User: The target is the DUF6318 domain-containing protein from Oryzihumus leptocrescens.

Target sequence: MPAAARAHTPAGAEAFARYFFAQFNASLQQAKPDLLGGLASDACKSCQAFIDTAVEYRTNGQHYSGEPFTVATVGAIDQQGNDETRVLVSGVQHPGAVVDASGKIVQQTKYQKGQFSVHLKWINGAWVAEELKVVK

Starting minibinder sequence: MSSQPFNLFKLVMLAGNADPSQRREIRRALEDNDYEELRRIYFEVQGGDEEDFEEFLEDVKEYPEDFEEFLEFLER

Expert: Every structure and effect on binding here is a computed prediction, presumably a reasonable guess, but not a measurement.

User: Assume G16Y is introduced into the binder. Is binding predicted to drop?

Expert: Yes, it is predicted to drop sharply. G16, in helix 1, lies just within reach of target K45, S46 and A49, and with tyrosine there the binder has no reliable placement. A large ring probably cannot fit so close to the target helix. The starting design remains the parent sequence.

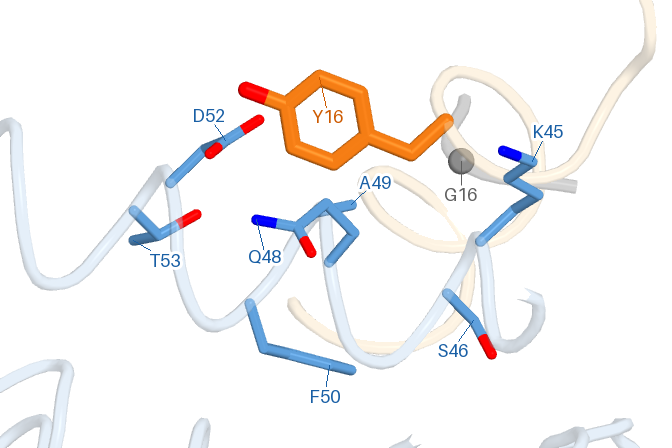
G16Y overlaid on the parent's pose near target K45, S46 and A49, with the old residue gray, the new one orange and target residues blue. Throughout, dashed lines are the polar contacts of just the one model drawn; the text counts only contacts that most of the models share.

User: Which direction does binding move with Q4P/F6H?

Expert: Nowhere; predicted binding stays about flat. In the binder's opening loop, P4 keeps Q4's backbone hydrogen bond to target Q107 and adds packing against Y57, V98 and Q107. H6 trades F6's contact with target T109 for hydrogen bonds to Q93, Q107, Q108 and K110. The extra contacts bring no clear benefit, so neither substitution is kept.

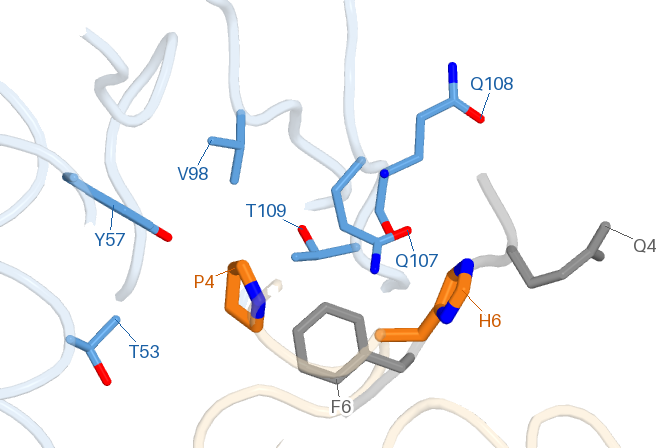
Q4P/F6H beside target Y57, V98, Q107, Q108 and T109.

User: Is Q4E/D59Y an upgrade?

Expert: No, a predicted downgrade. In the parent sequence, Q4's backbone bonds to target Q107, and D59 in helix 4 forms a salt bridge with target K110. This candidate has no dependable pose. Losing the charge pair may be responsible, but the two effects cannot be separated.

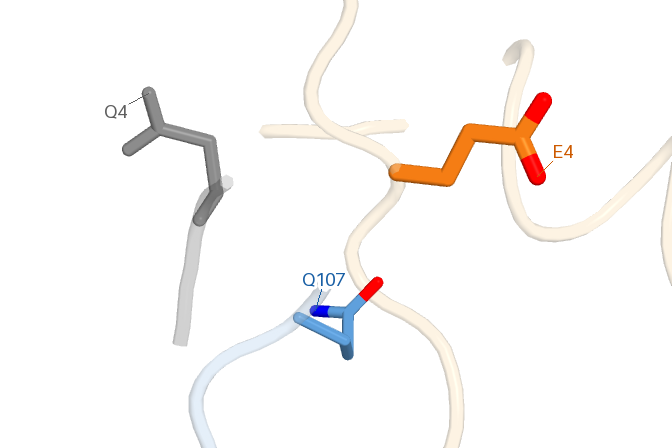
Q4E superimposed on the parent's pose, with target Q107.

User: True or false: Q4H/F70S makes this a weaker binder.

Expert: True, it is predicted to be weaker. Besides altering loop residue Q4, it replaces F70 in helix 5, which only grazes target T53. The new contacts are uncertain. F70 might support the binder's own fold, though either substitution could be at fault.

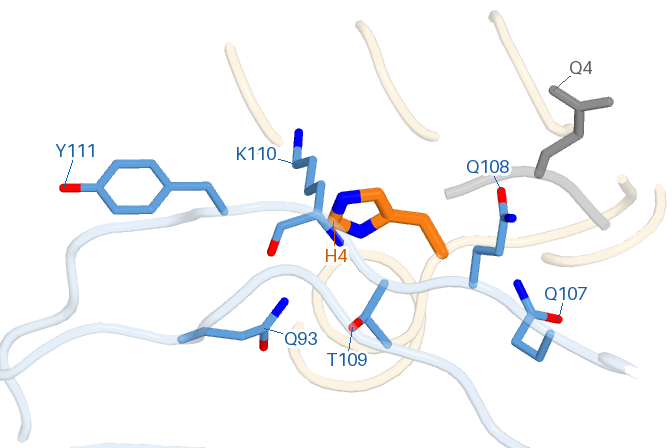
Q4H laid over the parent's pose near target Q93, Q107 and T109.

User: Would P5Y make the binder better?

Expert: Probably not; it looks worse in the prediction. P5, in the opening loop, has no consistent target contact, and the tyrosine candidate cannot be placed with confidence, so contacts do not explain the decline.

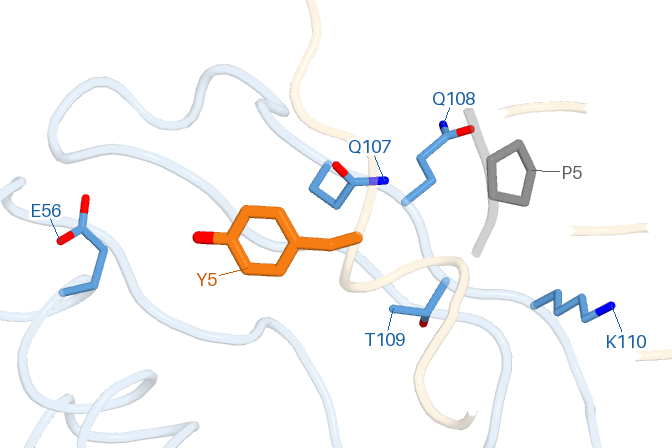
P5Y overlaid on the parent's pose, with target E56 and Q107 through K110.

User: Could you tell me whether Q46E is likely to hurt the interaction?

Expert: Yes, it is predicted to hurt. Q46, in the loop after helix 3, rests against target V134, while glutamate leaves the binding arrangement uncertain. The two side chains are similar in shape, which suggests that charge is unwelcome beside this nonpolar valine.

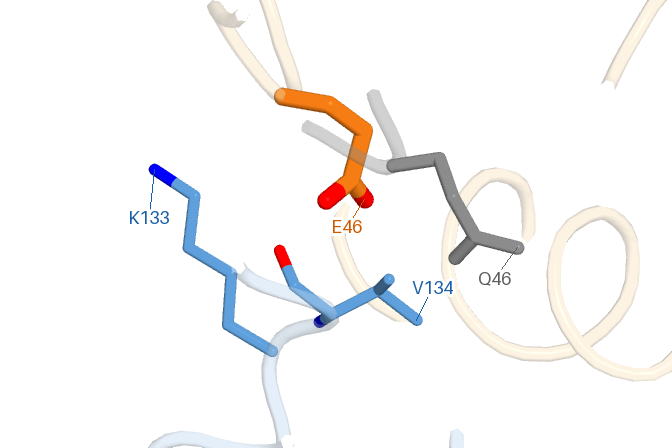
Q46E with target K133 and V134.

User: Assume K10M is introduced. Is binding predicted to drop?

Expert: Yes, it is predicted to drop. K10 in helix 1 lies against target Q112 and V134, and no convincing complex emerges with methionine. Since methionine is also long and flexible, lysine's charged tip may be what matters.

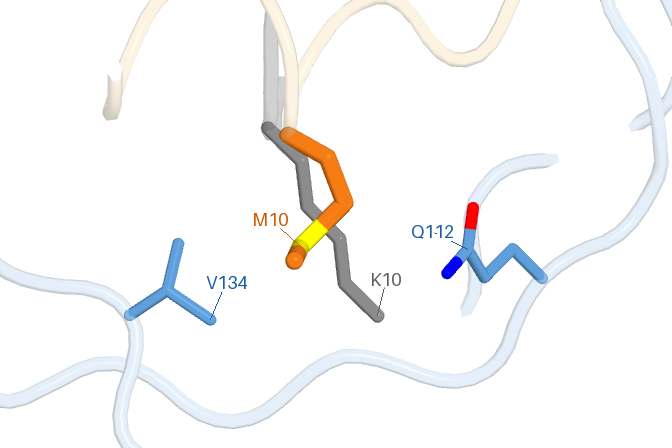
K10M beside target Q112 and V134.

User: Which direction does binding move with E55R?

Expert: It stays level in the prediction. E55 in helix 4 hydrogen-bonds to target Q112, which arginine only brushes. Elsewhere, binder N17 gains a hydrogen bond to target S46, and binder F73 loses its packing against target D52. The bond to Q112 seems dispensable, and the parent sequence stays as it is.

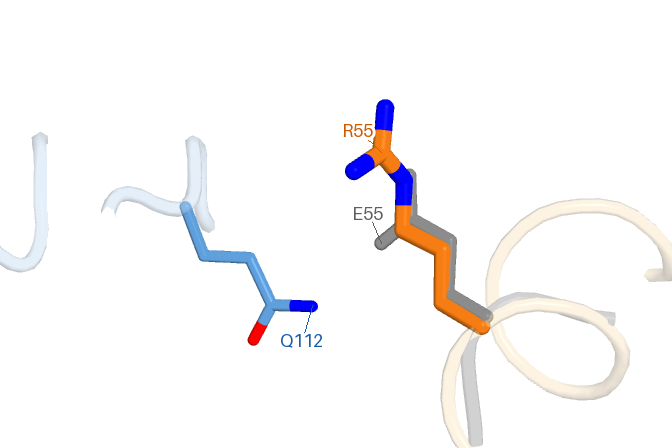
E55R next to target Q112.

User: Is P5N an upgrade?

Expert: No, more of a predicted sidegrade, and it is not kept. Where proline has no regular partner, asparagine skims target Q108 and K110, and nearby binder N7 gains packing against target Q112. This loop position seems to tolerate a small polar residue better than bulky tyrosine.

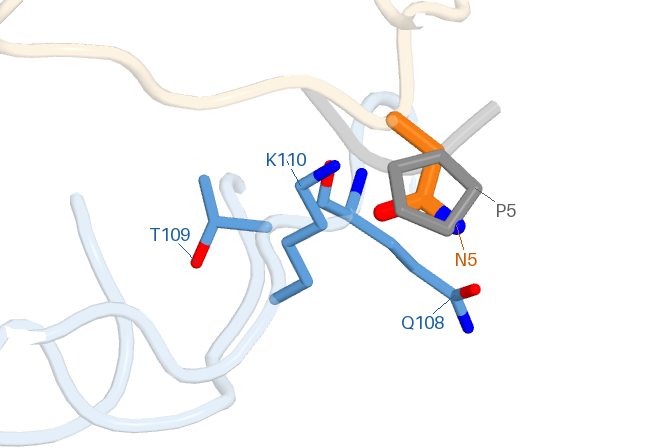
P5N with target Q108, T109 and K110.

User: True or false: S2N weakens binding.

Expert: True, modelled binding weakens. S2, near the tip of the opening loop, makes only glancing contact with target V106 and Q107, and the candidate's position on the target is unresolved. Such faint contacts offer no explanation.

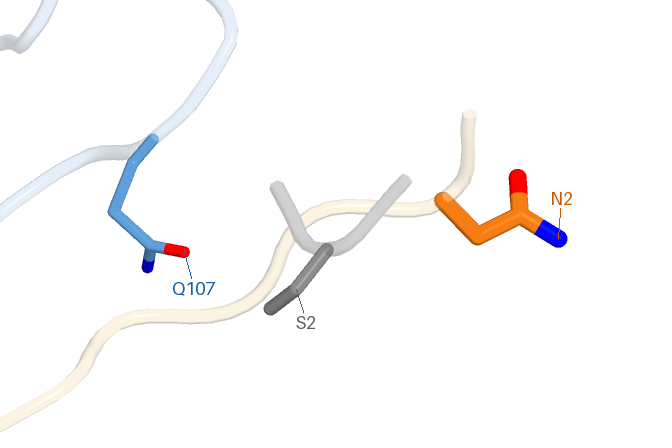
S2N superimposed on the parent's pose beside target Q107.

User: Would G48D make the binder better?

Expert: Probably not; it is predicted to be worse. G48, in the loop between helices 3 and 4, lightly meets target V134 and V135. Aspartate yields no trustworthy pose, perhaps because this loop needs glycine's small size or backbone freedom.

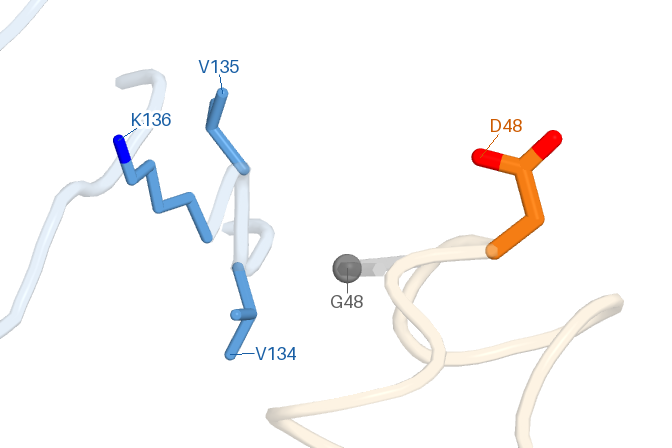
G48D laid over the parent's pose near target V134, V135 and K136.

User: Is Q46R likely to hurt the interaction?

Expert: Yes, it is expected to hurt badly. Glutamine's contact with target V134 again gives way to an uncertain complex. With both charges faring poorly, this loop position appears to prefer a neutral side chain, and arginine's bulk may add to the cost.

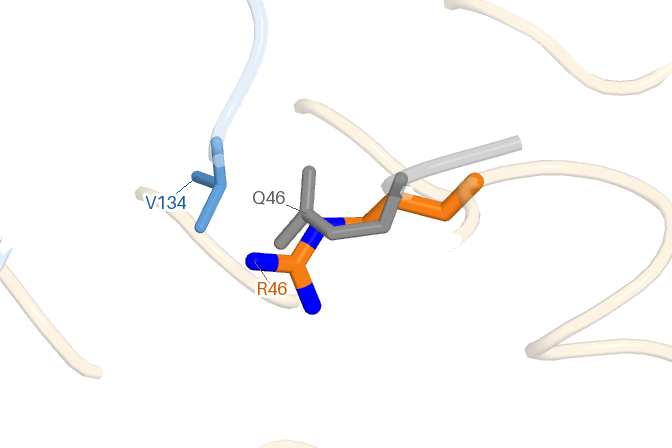
Q46R next to target V134.

User: Assume Q46E/E55N is introduced. Is binding predicted to drop?

Expert: Yes, the predicted drop is large. The pair alters the residues that meet target V134 and Q112, and no reliable pose results. Q46E alone does less harm, so E55N may add to it, although E55N by itself is untested.

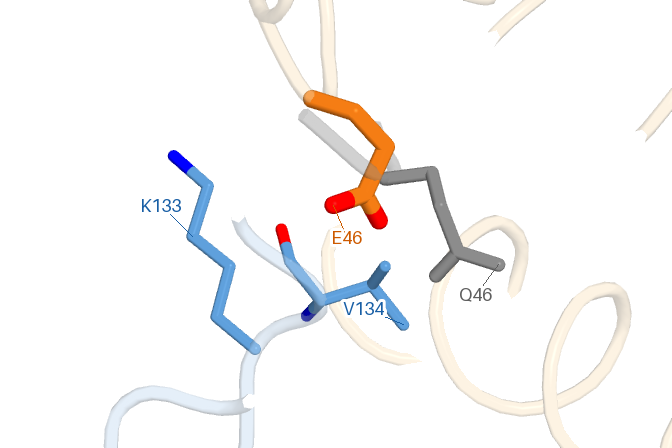
The Q46E substitution with target K133 and V134.

User: Which direction does binding move with D52S?

Expert: Upward, by a large predicted margin. Binder D52 in helix 4 lies against target K136, whereas serine just grazes target V135. Farther away, binder N7 gains hydrogen bonds to target Q93 and Q107, binder F9 exchanges target F116 for L28, and binder V45 loses its backbone bond to target K133. The benefit may come from the interface settling differently, since serine itself touches so little. This candidate becomes the parent sequence.

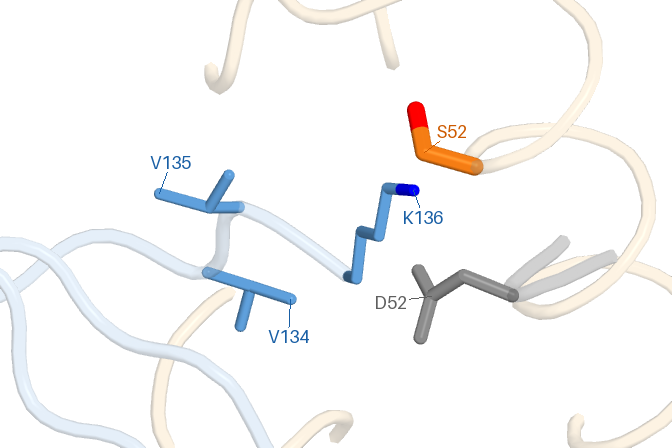
D52S near target V134, V135 and K136.

User: Is F6H/M13I an upgrade?

Expert: Yes, a predicted upgrade. In the opening loop, H6 extends F6's faint contact with target Q107 to Q108 and T109. In helix 1, I13 meets the same target residues as methionine: S46, F50, F116, L132, K133 and V134. Stiffer, branched isoleucine may suit this largely hydrophobic pocket, but neither substitution can be credited alone. Both join the parent sequence.

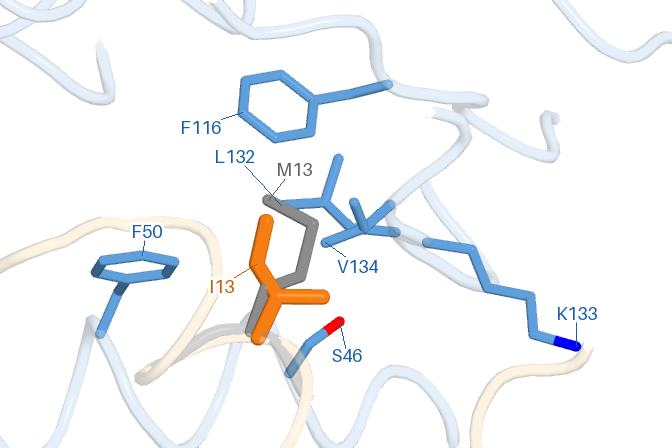
M13I among target S46, F50, F116, L132, K133 and V134.

User: True or false: L74N makes this a weaker binder.

Expert: True, it is predicted to be much weaker. L74 in helix 5 sits against target A49, which asparagine hardly reaches. Binder N7, L8 and F9 also lose contacts with target Y57, K110 and L28, respectively. A polar amide is probably a poor replacement for leucine against alanine's methyl group.

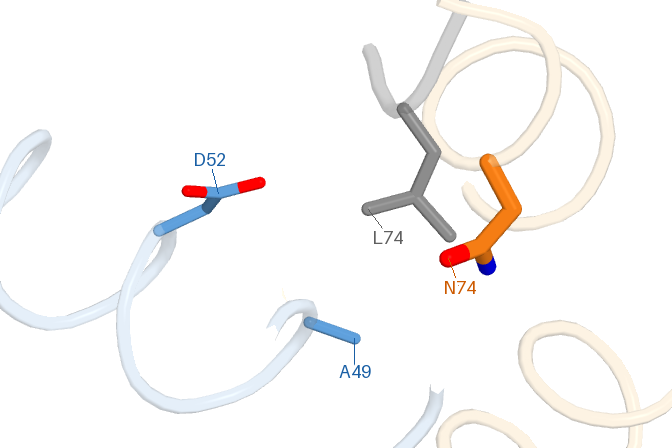
L74N beside target A49 and D52.

User: Would D59E make the binder better?

Expert: Probably not; the prediction looks worse. Glutamate keeps D59's hydrogen bond to target Q112 but loses the salt bridge to K110. Binder L8 also loses its packing against that lysine, and binder K10 its bond to the backbone of target K113. With charge unchanged, the extra length probably misplaces the carboxylate.

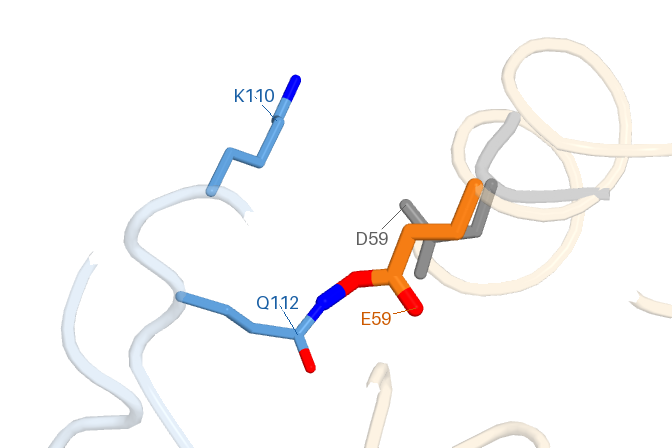
D59E with target K110 and Q112.

User: Could you tell me whether G47D is likely to hurt the interaction?

Expert: No, it is predicted to help. G47, in the loop after helix 3, has no lasting target contact. Aspartate lies against target K133, forms a salt bridge with it, and makes a backbone-to-backbone hydrogen bond with target V134. Binder G48 also pairs with that valine's backbone, and binder D49 gains a salt bridge to target K136. Matching this lysine-bearing strand apparently outweighs losing contacts from binder N7 and K10 to target Y57 and K136. G47D enters the parent sequence.

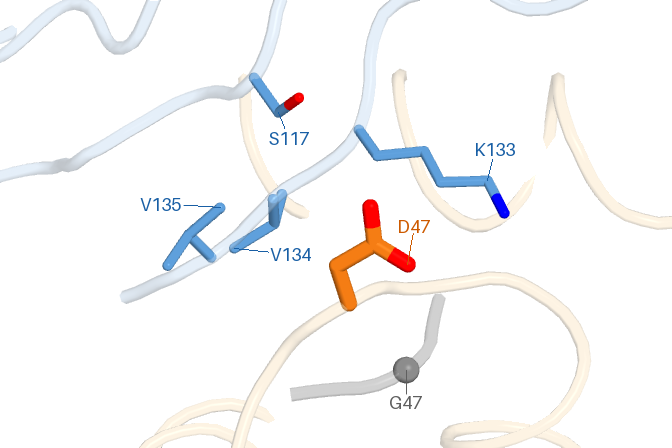
G47D, with the earlier binder laid onto the new pose, near target S117, K133, V134 and V135.

User: Assume V60A is introduced. Is binding predicted to drop?

Expert: No, it is predicted to stay level. Neither valine nor alanine at this helix 4 position keeps up any contact with the target, which probably explains the indifference. The substitution is not kept.

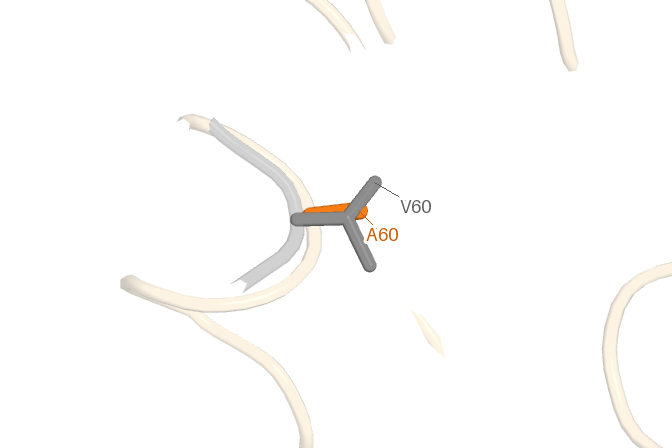
V60A, with no target residue close enough to show.

User: Which design comes out best overall?

Expert: The one carrying F6H/M13I/G47D/D52S. It is predicted to bind far better than the starting design, with a confidently modelled interface.

Final sequence: MSSQPHNLFKLVILAGNADPSQRREIRRALEDNDYEELRRIYFEVQDGDEESFEEFLEDVKEYPEDFEEFLEFLER

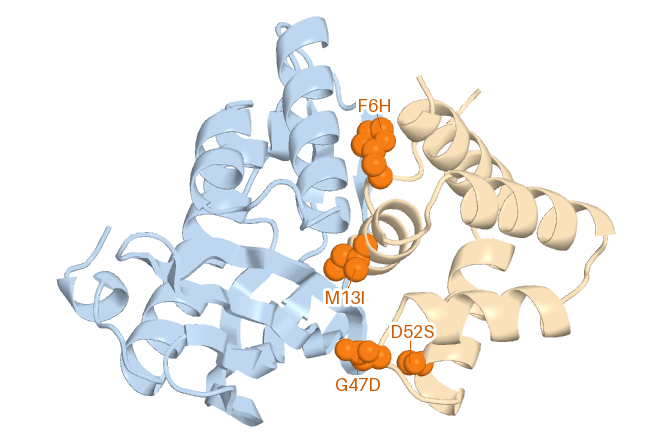
The whole final complex, with the target pale blue, the binder pale orange and the substituted side chains as orange spheres.

User: What does this target want from a binder?

Expert: The predictions favor a hydrophobic center on helix 1. The binder's aromatic F9 sits among target F24, L28, F50, Y64 and F69, its V12 covers target A49 and F50, and its I13 meets target F50, F116, L132 and V134. From helix 5, F73 lies on target D52, T53 and E56, while nonpolar L74 covers target A49.

Around that center they favor well-placed polar groups. Binder N7 hydrogen-bonds to target Q93 and Q108, binder N17 to target S46 and L132, and binder K10 to the backbone of target K113 and K136. The binder's short acidic D47, D49 and D59 pair with target K133, K136 and K110, respectively. Near target V134 and V135, the binder does best with neutral Q46, glycine at 48 and a small serine at 52.

They disfavor bulky tyrosine at binder positions 5 and 16, either charge at 46, aspartate at 48, methionine at 10, a longer acid at 59 and polar asparagine at 74. Placement seems to matter more than overall charge: an acid is predicted to help at 47, yet to hurt on either side of it in the starting design.